Q: What is the target, and where is its site?

A: It is an alpha/beta fold hydrolase from Facklamia hominis, or possibly one domain of it. The site spans helices and loops, mixing hydrophobic and charged side chains.

Q: The target sequence is: MLLDHVDRLSPDRMIILDGAIITQDFMNTTIEEELAFTRQYIRANQLDMDSDTISTLLKIKFNADCDLFDRALQVPTLLLLADSPEELLEYKRAKVERHRHQTMIKSCFIANTSHDFHTEKPKEIAKAIRDFLSNDV

The starting binder, a nanobody, is: DVQLVESGGGLVQPGGSLRLSCAASESIFTIKYLAWYRQGPGEQRELVAVINFYRITIYADSVKGRFTISRDNAKNMVYLLMSNLRPEDTAVYYCNRFLHGPWGQGTQVTVSS

Predicted starting complex, target first:
């Protein structure tokens, strides 16, 4: 979702939280499943989100079926990745290793976290972001 | 297609607990959404719970706080732990990929004094 706004904002940096890496070569899903789960999630969490906008964005994401490494990024990008569940970690590690020569993307795994890691370890997330924005190596 | 077979149903008193199991014939490793449904007497089949491969879960309002869906990809199993059971939970329970059929035989849960 964040990737599609980069050119509009013309930012100096981009930060992605455990997203933009899993493609249909791994997952077994349909657009109908994605739409239905998202509507149930919105209802279950009482989120105030426009249904038509969400549906349009999901269809665009699903049809594109590309990860961050497939895009021609214009700015340095930090990709923070959760390390659980183990079967997703193995997939993520393989993809990061496959693209280890990509210089625009810095990938970092946050130990002992799940997909909601921004709530689990906010201090580690903040430190990784600060280090990235300061141009530390 | 993956075959999913439900088990673990039975007769239980109100307030009791049961764990339903769902065994897959093939790996569920890459199946993003797995779900439990139920159909009570004379009722339409309804969604009970969904779990994705991140283990994010969604529950029907009627079971939230009492039921827990889980998945064990290594064993190709999906579970539904039911606690504090009520007579209105009486139904045939079905496991499947989210939004998919055909439906199996299901497993009967009967909550009665």
């Amino acid at each position: 979702m964040l990737l599609d706004h980069v050119d509009r904002l013309s930012p100096d940096r981009m930060i992605i939280l455990d997203g933009a890496i899993i493609t249909q070569d791994f997952m077994n899903t349909t657009i109908e499943e994605e739409l239905a789960f998202t509507r149930q999630y919105i209802r279950a969490n009482q989120l105030d989100m426009d249904s038509d906008t969400i549906s349009t964005l999901l269809k665009i994401k699903f049809n594109a079926d590309c990860d961050l490494f497939d895009r021609a990024l214009q700015v340095p990008t930090l990709l923070l990745l959760a390390d659980s569940p183990e079967e997703l970690l193995e997939y993520k590690r393989a993809k990061v290793e496959r693209h280890r020569h990509q210089t625009m993307i810095k990938s970092c795994f946050i130990a002992n976290t799940s997909h909601d890691f921004h709530t689990e370890k906010p201090k580690e997330i903040a430190k990784a972001i600060r280090d990235f924005l300061s141009n530390d190596v | 297609d993956v075959q999913l077979v439900e088990s673990g149903g039975g007769l239980v008193q109100p307030g009791g607990s049961l764990r339903l199991s769902c065994a897959a014939s093939e790996s569920i490793f890459t199946i993003k959404y797995l779900a439990w449904y139920r159909q009570g007497p004379g009722e339409q089949r309804e969604l009970v719970a969904v779990i994705n491969f991140y283990r994010i879960t969604i529950y029907a309002d009627s079971v939230k706080g009492r039921f827990t869906i889980s998945r064990d990809n290594a064993k190709n199993m999906v579970y539904l732990l039911m606690s504090n059971l009520r007579p209105e939970d009486t139904a045939v329970y079905y496991c499947n990929r989210f939004l998919h059929g055909p439906w199996g035989q299901g497993t009967q849960v009967t909550v009665s004094s």

How should I read the substitutions?

A: Numbering is sequential along each chain, not by an antibody scheme. Each round alters the parent, the best binder so far. All structures and outcomes are computed predictions, judged at the interface rather than measured.

Q: What do T30N and K32L do in CDR1?

A: Binder Thr30 touches target Phe26 and shares a backbone hydrogen bond with Asn28. Binder Lys32 contacts target Met27 and Thr29 and forms a salt bridge with Glu34. The predicted loss is large, leaving no reliable placement. Removing the salt bridge is a plausible cause.

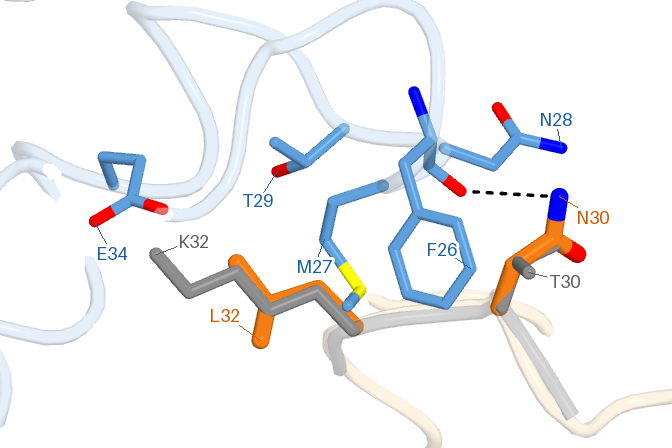
T30N and K32L near target Phe26, Asn28 and Glu34, with old side chains gray, new ones orange and target residues blue. Only one of the repeated predictions is pictured each time, with dashes for its possible hydrogen bonds; the discussion ignores those that don't recur across predictions.

Q: And Y54V with I56L in CDR2?

A: Tyr54 lies against target Ile22, Leu88 and His115, and Ile56 against target Tyr41. The modelled interaction gets weaker. Leu56 keeps its contact, but Val54 reaches only His115, and the binder's Thr30 backbone bond and Arg55 salt bridge disappear. Valine may be too small here.

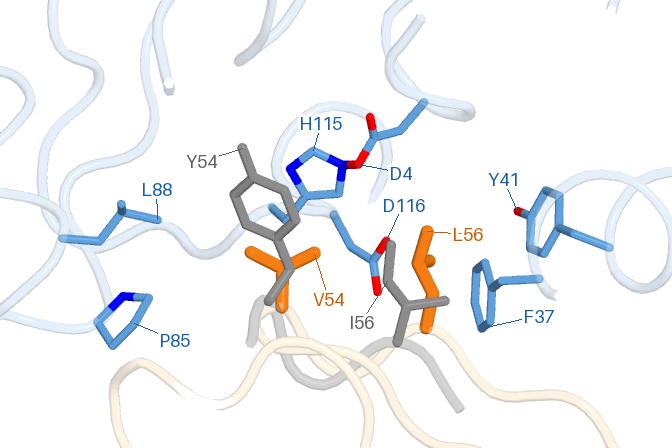
Y54V and I56L beside target Tyr41, Leu88 and His115.

Q: What about N52I with F98Y?

A: Asn52 and CDR3's Phe98 both rest on target Phe37, the latter also on Ala36. This scores far below the parent, without a dependable complex. Position 52 may need a small polar residue, though the added hydroxyl at 98 could also matter.

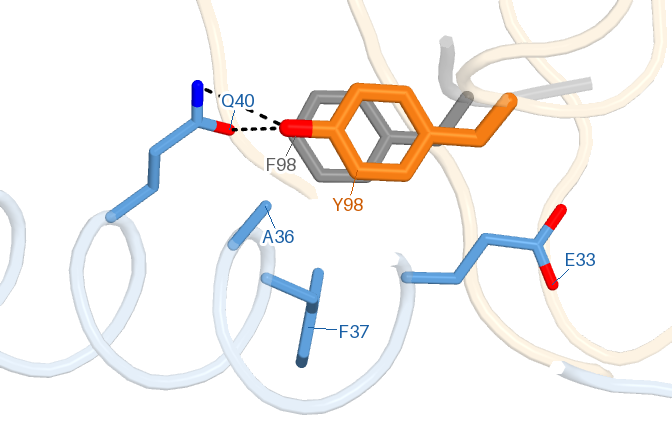
F98Y beside target Ala36 and Phe37.

Q: How do T30F and F98H fare?

A: Thr30 meets target Phe26 and Asn28, while Phe98 covers target Ala36 and Phe37. A large predicted loss follows, and the binder's placement is uncertain. A ring at 30 might crowd the loop, or histidine might suit the hydrophobic patch poorly.

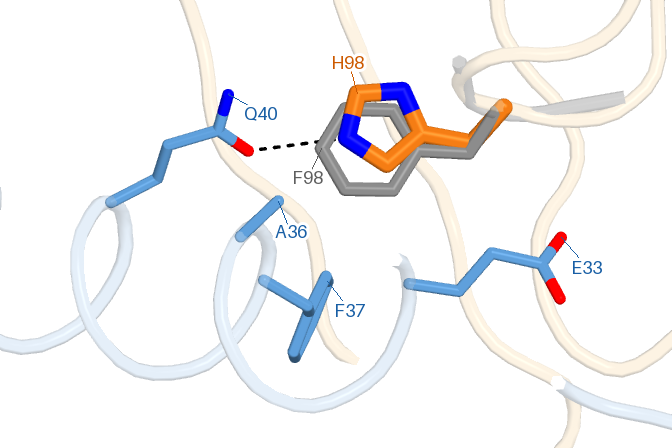
F98H with target Glu33, Ala36 and Phe37.

Q: What happens with F98L and H100R?

A: Phe98 sits on that same patch, and His100 hydrogen-bonds to target Glu33. The prediction is essentially unchanged. Leu98 keeps both contacts and Arg100 forms a salt bridge with Glu33, so each seems an adequate stand-in. Neither is carried forward.

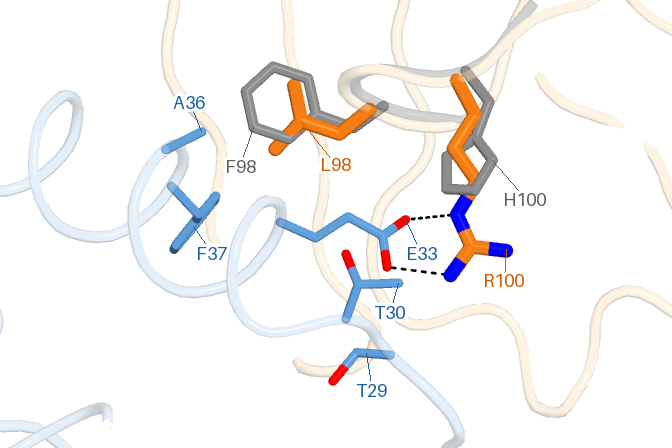
F98L and H100R near target Glu33, Ala36 and Phe37.

Q: And F98L with F29L?

A: Phe29 touches target Glu87, and Phe98 target Ala36 and Phe37. This scores about level with the parent, which stays. Leu29 adds target Phe26, while Leu98 loses Ala36 and the binder's Arg55 and Asn73 lose polar bonds to Glu87. These shifts may cancel.

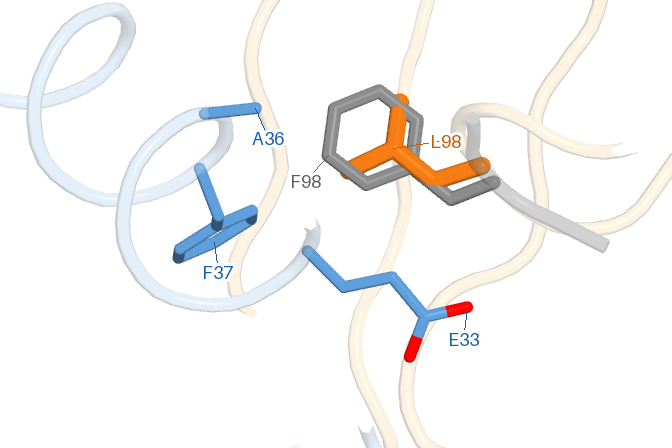
F98L beside target Glu33, Ala36 and Phe37.

Q: What comes of T30N with L99Y?

A: Thr30 contacts target Phe26 and Asn28; Leu99 contacts target Glu32, Glu33 and Ala36. The modelled interaction holds steady, and the parent remains. Asn30 hydrogen-bonds to Phe26's backbone, and Tyr99 keeps Glu32 and Ala36. Since T30N is tolerated here, K32L becomes the likelier cause of the first round's loss.

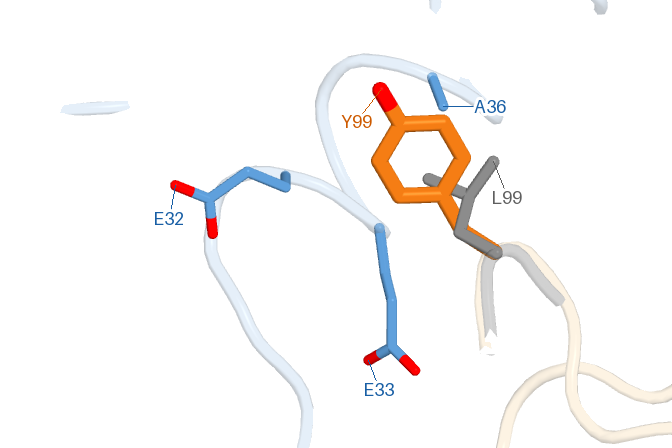
L99Y near target Glu32, Glu33 and Ala36.

Q: How about I58V with F98L?

A: Ile58 lies across target Phe37, Gln40 and Tyr41, with Phe98 on target Ala36 and Phe37. The result is roughly a tie, so neither is kept. Val58 retains those partners and Leu98 trades Ala36 for target Glu33. Smaller hydrophobic residues apparently suffice.

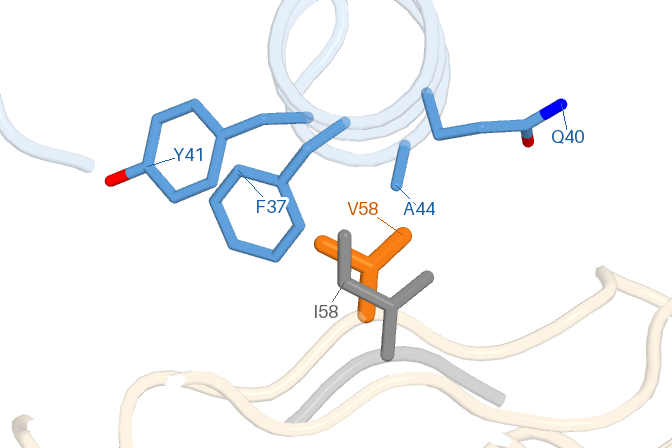
I58V with target Phe37, Gln40 and Tyr41.

Q: What do F53W and I56V do?

A: Phe53 nestles among target Ile22, Phe26, Met27 and Leu88, and Ile56 touches target Tyr41. The pair scores below the parent. Val56 adds target Phe37, but Trp53 loses Phe26 and binder Tyr54 loses Ile22. The larger ring may disturb a close fit.

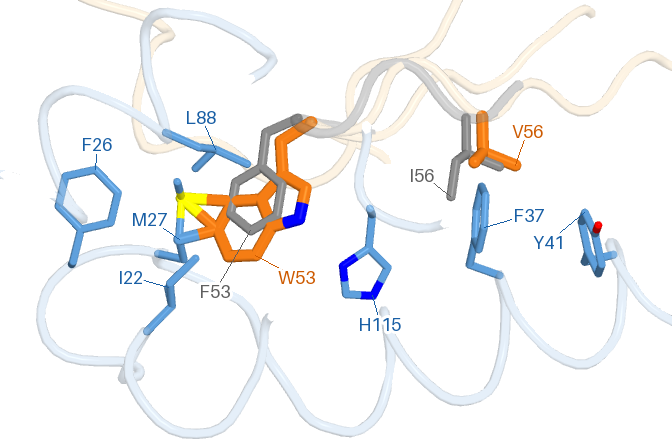
F53W and I56V among target Ile22, Phe26, Phe37 and Tyr41.

Q: And Y33H with N52D?

A: Binder Tyr33 contacts target Glu33, Glu34 and Phe37, hydrogen-bonding to Glu34; Asn52 also touches Phe37. The modelled interaction gets stronger, and this becomes the parent. His33 hydrogen-bonds to Glu33, Asp52 stays on Phe37, and binder Lys32 gains a backbone bond with target Asn28. A smaller ring may let CDR1 settle closer, though neither substitution is tested alone.

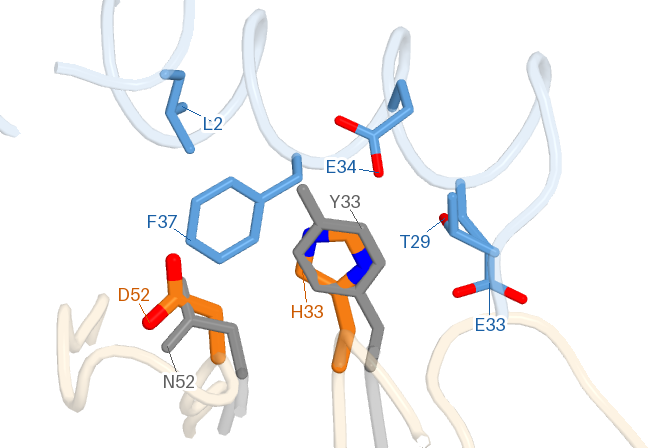
Y33H and N52D beside target Glu33, Glu34 and Phe37.

Q: What about V50D with L99T?

A: In this parent, Val50 touches target Phe37 and Leu99 target Ala36. The predicted loss is large, with no trustworthy arrangement to inspect. Burying another carboxylate near binder Asp52 is probably costly, though Thr99 may contribute.

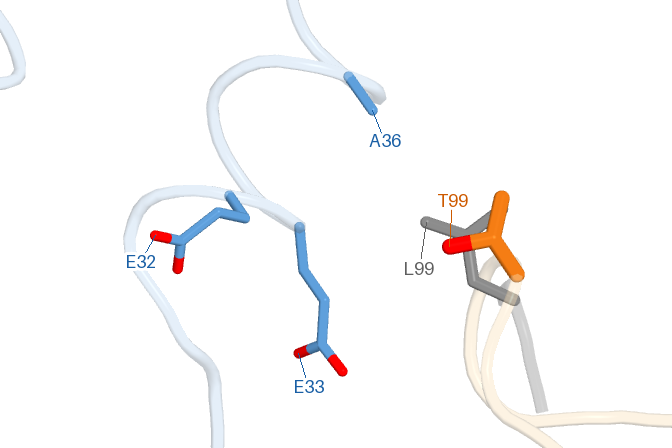
L99T near target Glu32, Glu33 and Ala36.

Q: How do D52F and R97Q fare?

A: Asp52 rests on target Phe37; Arg97 hydrogen-bonds to target Asn28 and pairs with Glu33's charge. The design scores far below the parent and cannot be placed reliably. As with isoleucine, a hydrophobic residue at 52 may fit badly, but losing arginine's polar bonds could also explain it.

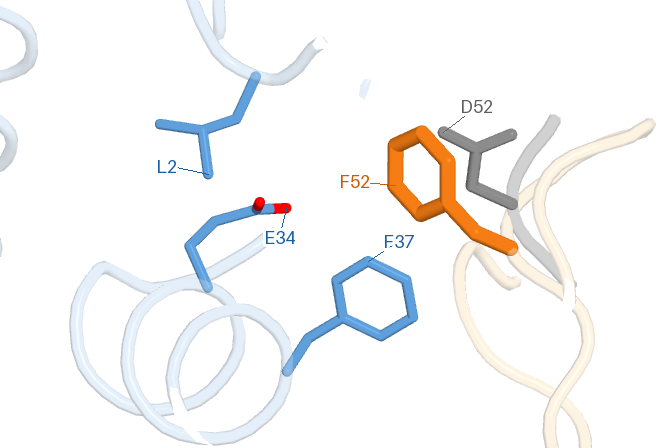
D52F with target Leu2, Glu34 and Phe37.

Q: And V50F with L99N?

A: Val50 and Leu99 contact target Phe37 and Ala36, respectively. The modelled interaction weakens. Phe50 still meets Phe37, but binder Asp52 no longer does, and Asn99 only grazes target Glu32 and Ala36. Crowding at 50 or poorer packing at 99 may be responsible.

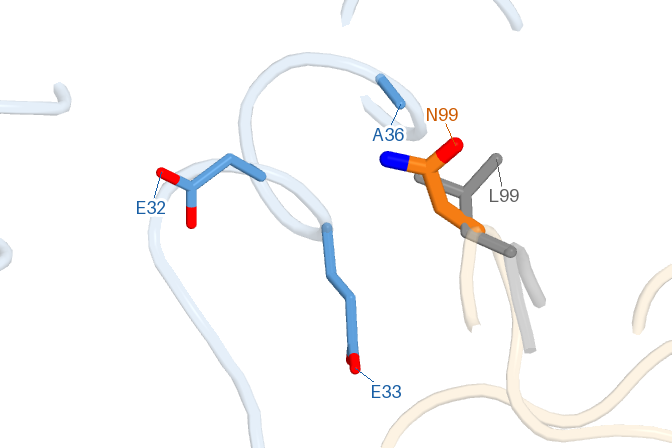
L99N beside target Glu32 and Ala36.

Q: What happens with I31V and Y54F?

A: Ile31 just brushes target Asn28, while Tyr54 contacts target Ile22, Leu88 and His115. There is a predicted loss. Both replacements keep the same partners, so the contacts do not explain it.

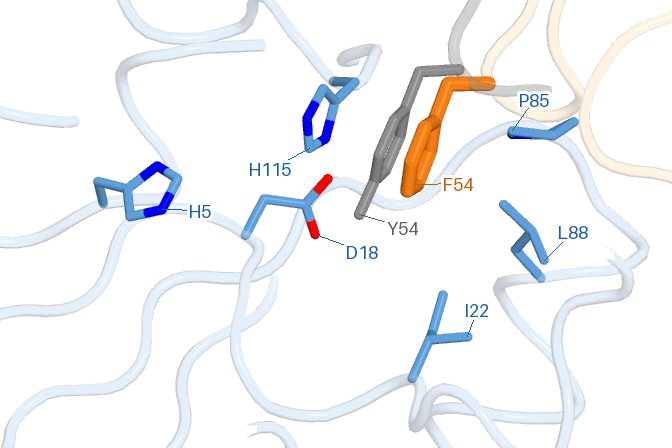
Y54F among target Asp18, Ile22, Leu88 and His115.

Q: What about F29K with I58F?

A: Phe29 now touches target Phe26 and Glu87, and Ile58 target Phe37, Gln40 and Tyr41. The pair brings a predicted gain and is carried forward. Lys29 keeps only Glu87, while Phe58 adds target Ala44. Broader helix coverage or a positive charge near Glu87 could help; their effects are not separated.

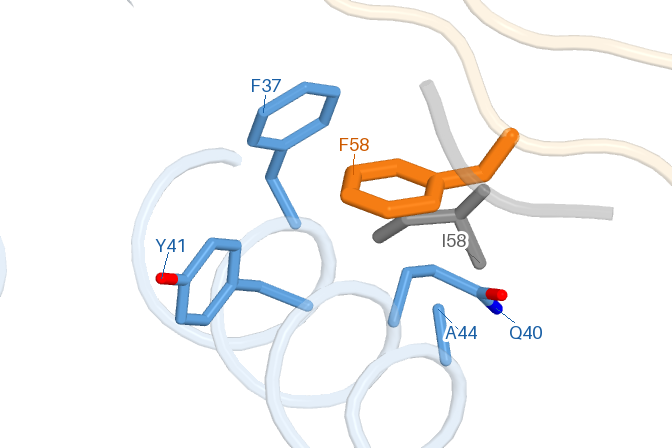
I58F with target Phe37, Gln40, Tyr41 and Ala44.

Q: And H33Y with F98Y?

A: Binder His33 hydrogen-bonds to target Glu33 and touches Phe37; Phe98 contacts both, plus target Ala36. This scores below the parent. Tyr33 regains its bond to target Glu34 and Tyr98 loses Glu33, while binder Thr30, Lys32 and Arg97 all lose hydrogen bonds to target Asn28. The added bulk may shift the binder off that loop.

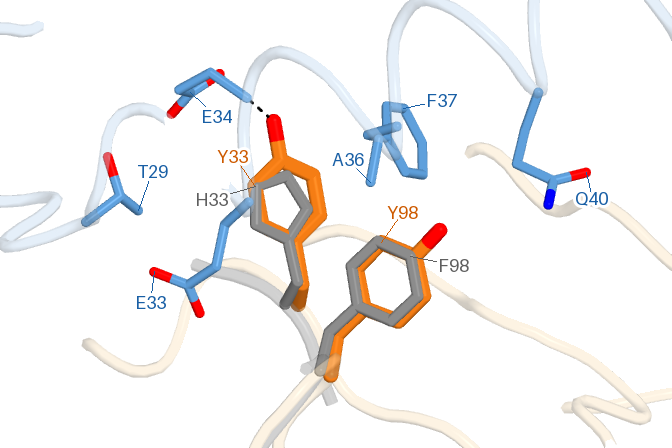
H33Y and F98Y near target Glu33, Glu34, Ala36 and Phe37.

Q: Which design is best overall?

A: The one carrying F29K, Y33H, N52D and I58F. It scores far above the start, with moderate confidence in its predicted interface. Its sequence is: DVQLVESGGGLVQPGGSLRLSCAASESIKTIKHLAWYRQGPGEQRELVAVIDFYRITFYADSVKGRFTISRDNAKNMVYLLMSNLRPEDTAVYYCNRFLHGPWGQGTQVTVSS

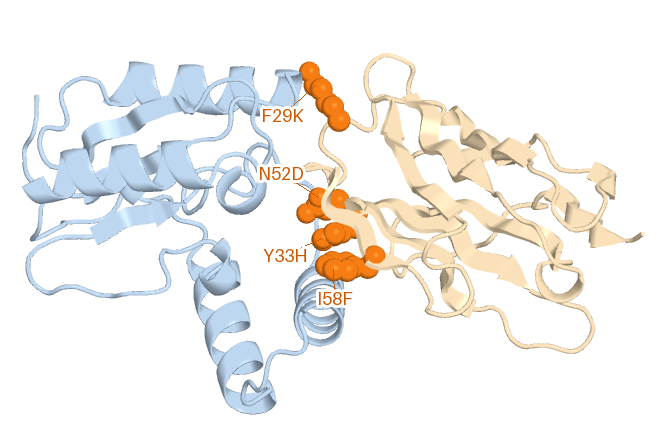
The final complex, with the target pale blue, the binder pale orange and substituted side chains as orange spheres.

Q: What does this target want from a binder?

A: The predictions favor surrounding target Phe37 with hydrophobic side chains: valine at binder position 50, phenylalanine at 58, and phenylalanine or leucine at 98. Beside them, they favor His33 and a small polar residue at 52. Binder Phe53 and Tyr54 supply aromatic rings for target Ile22 and Leu88.

They also favor hydrogen bonds from binder Thr30, Lys32 and Arg97 to target Asn28, and positive charges at 32 and 55 facing target Glu34 and Glu87. Positions 29 and 100 look more permissive. Because substitutions come in pairs, the cautions are tentative: avoid removing the charge at 32 or 97, charge or bulk at 50, hydrophobic residues at 52, a larger ring at 53, replacing Tyr54, and polar rings at 98.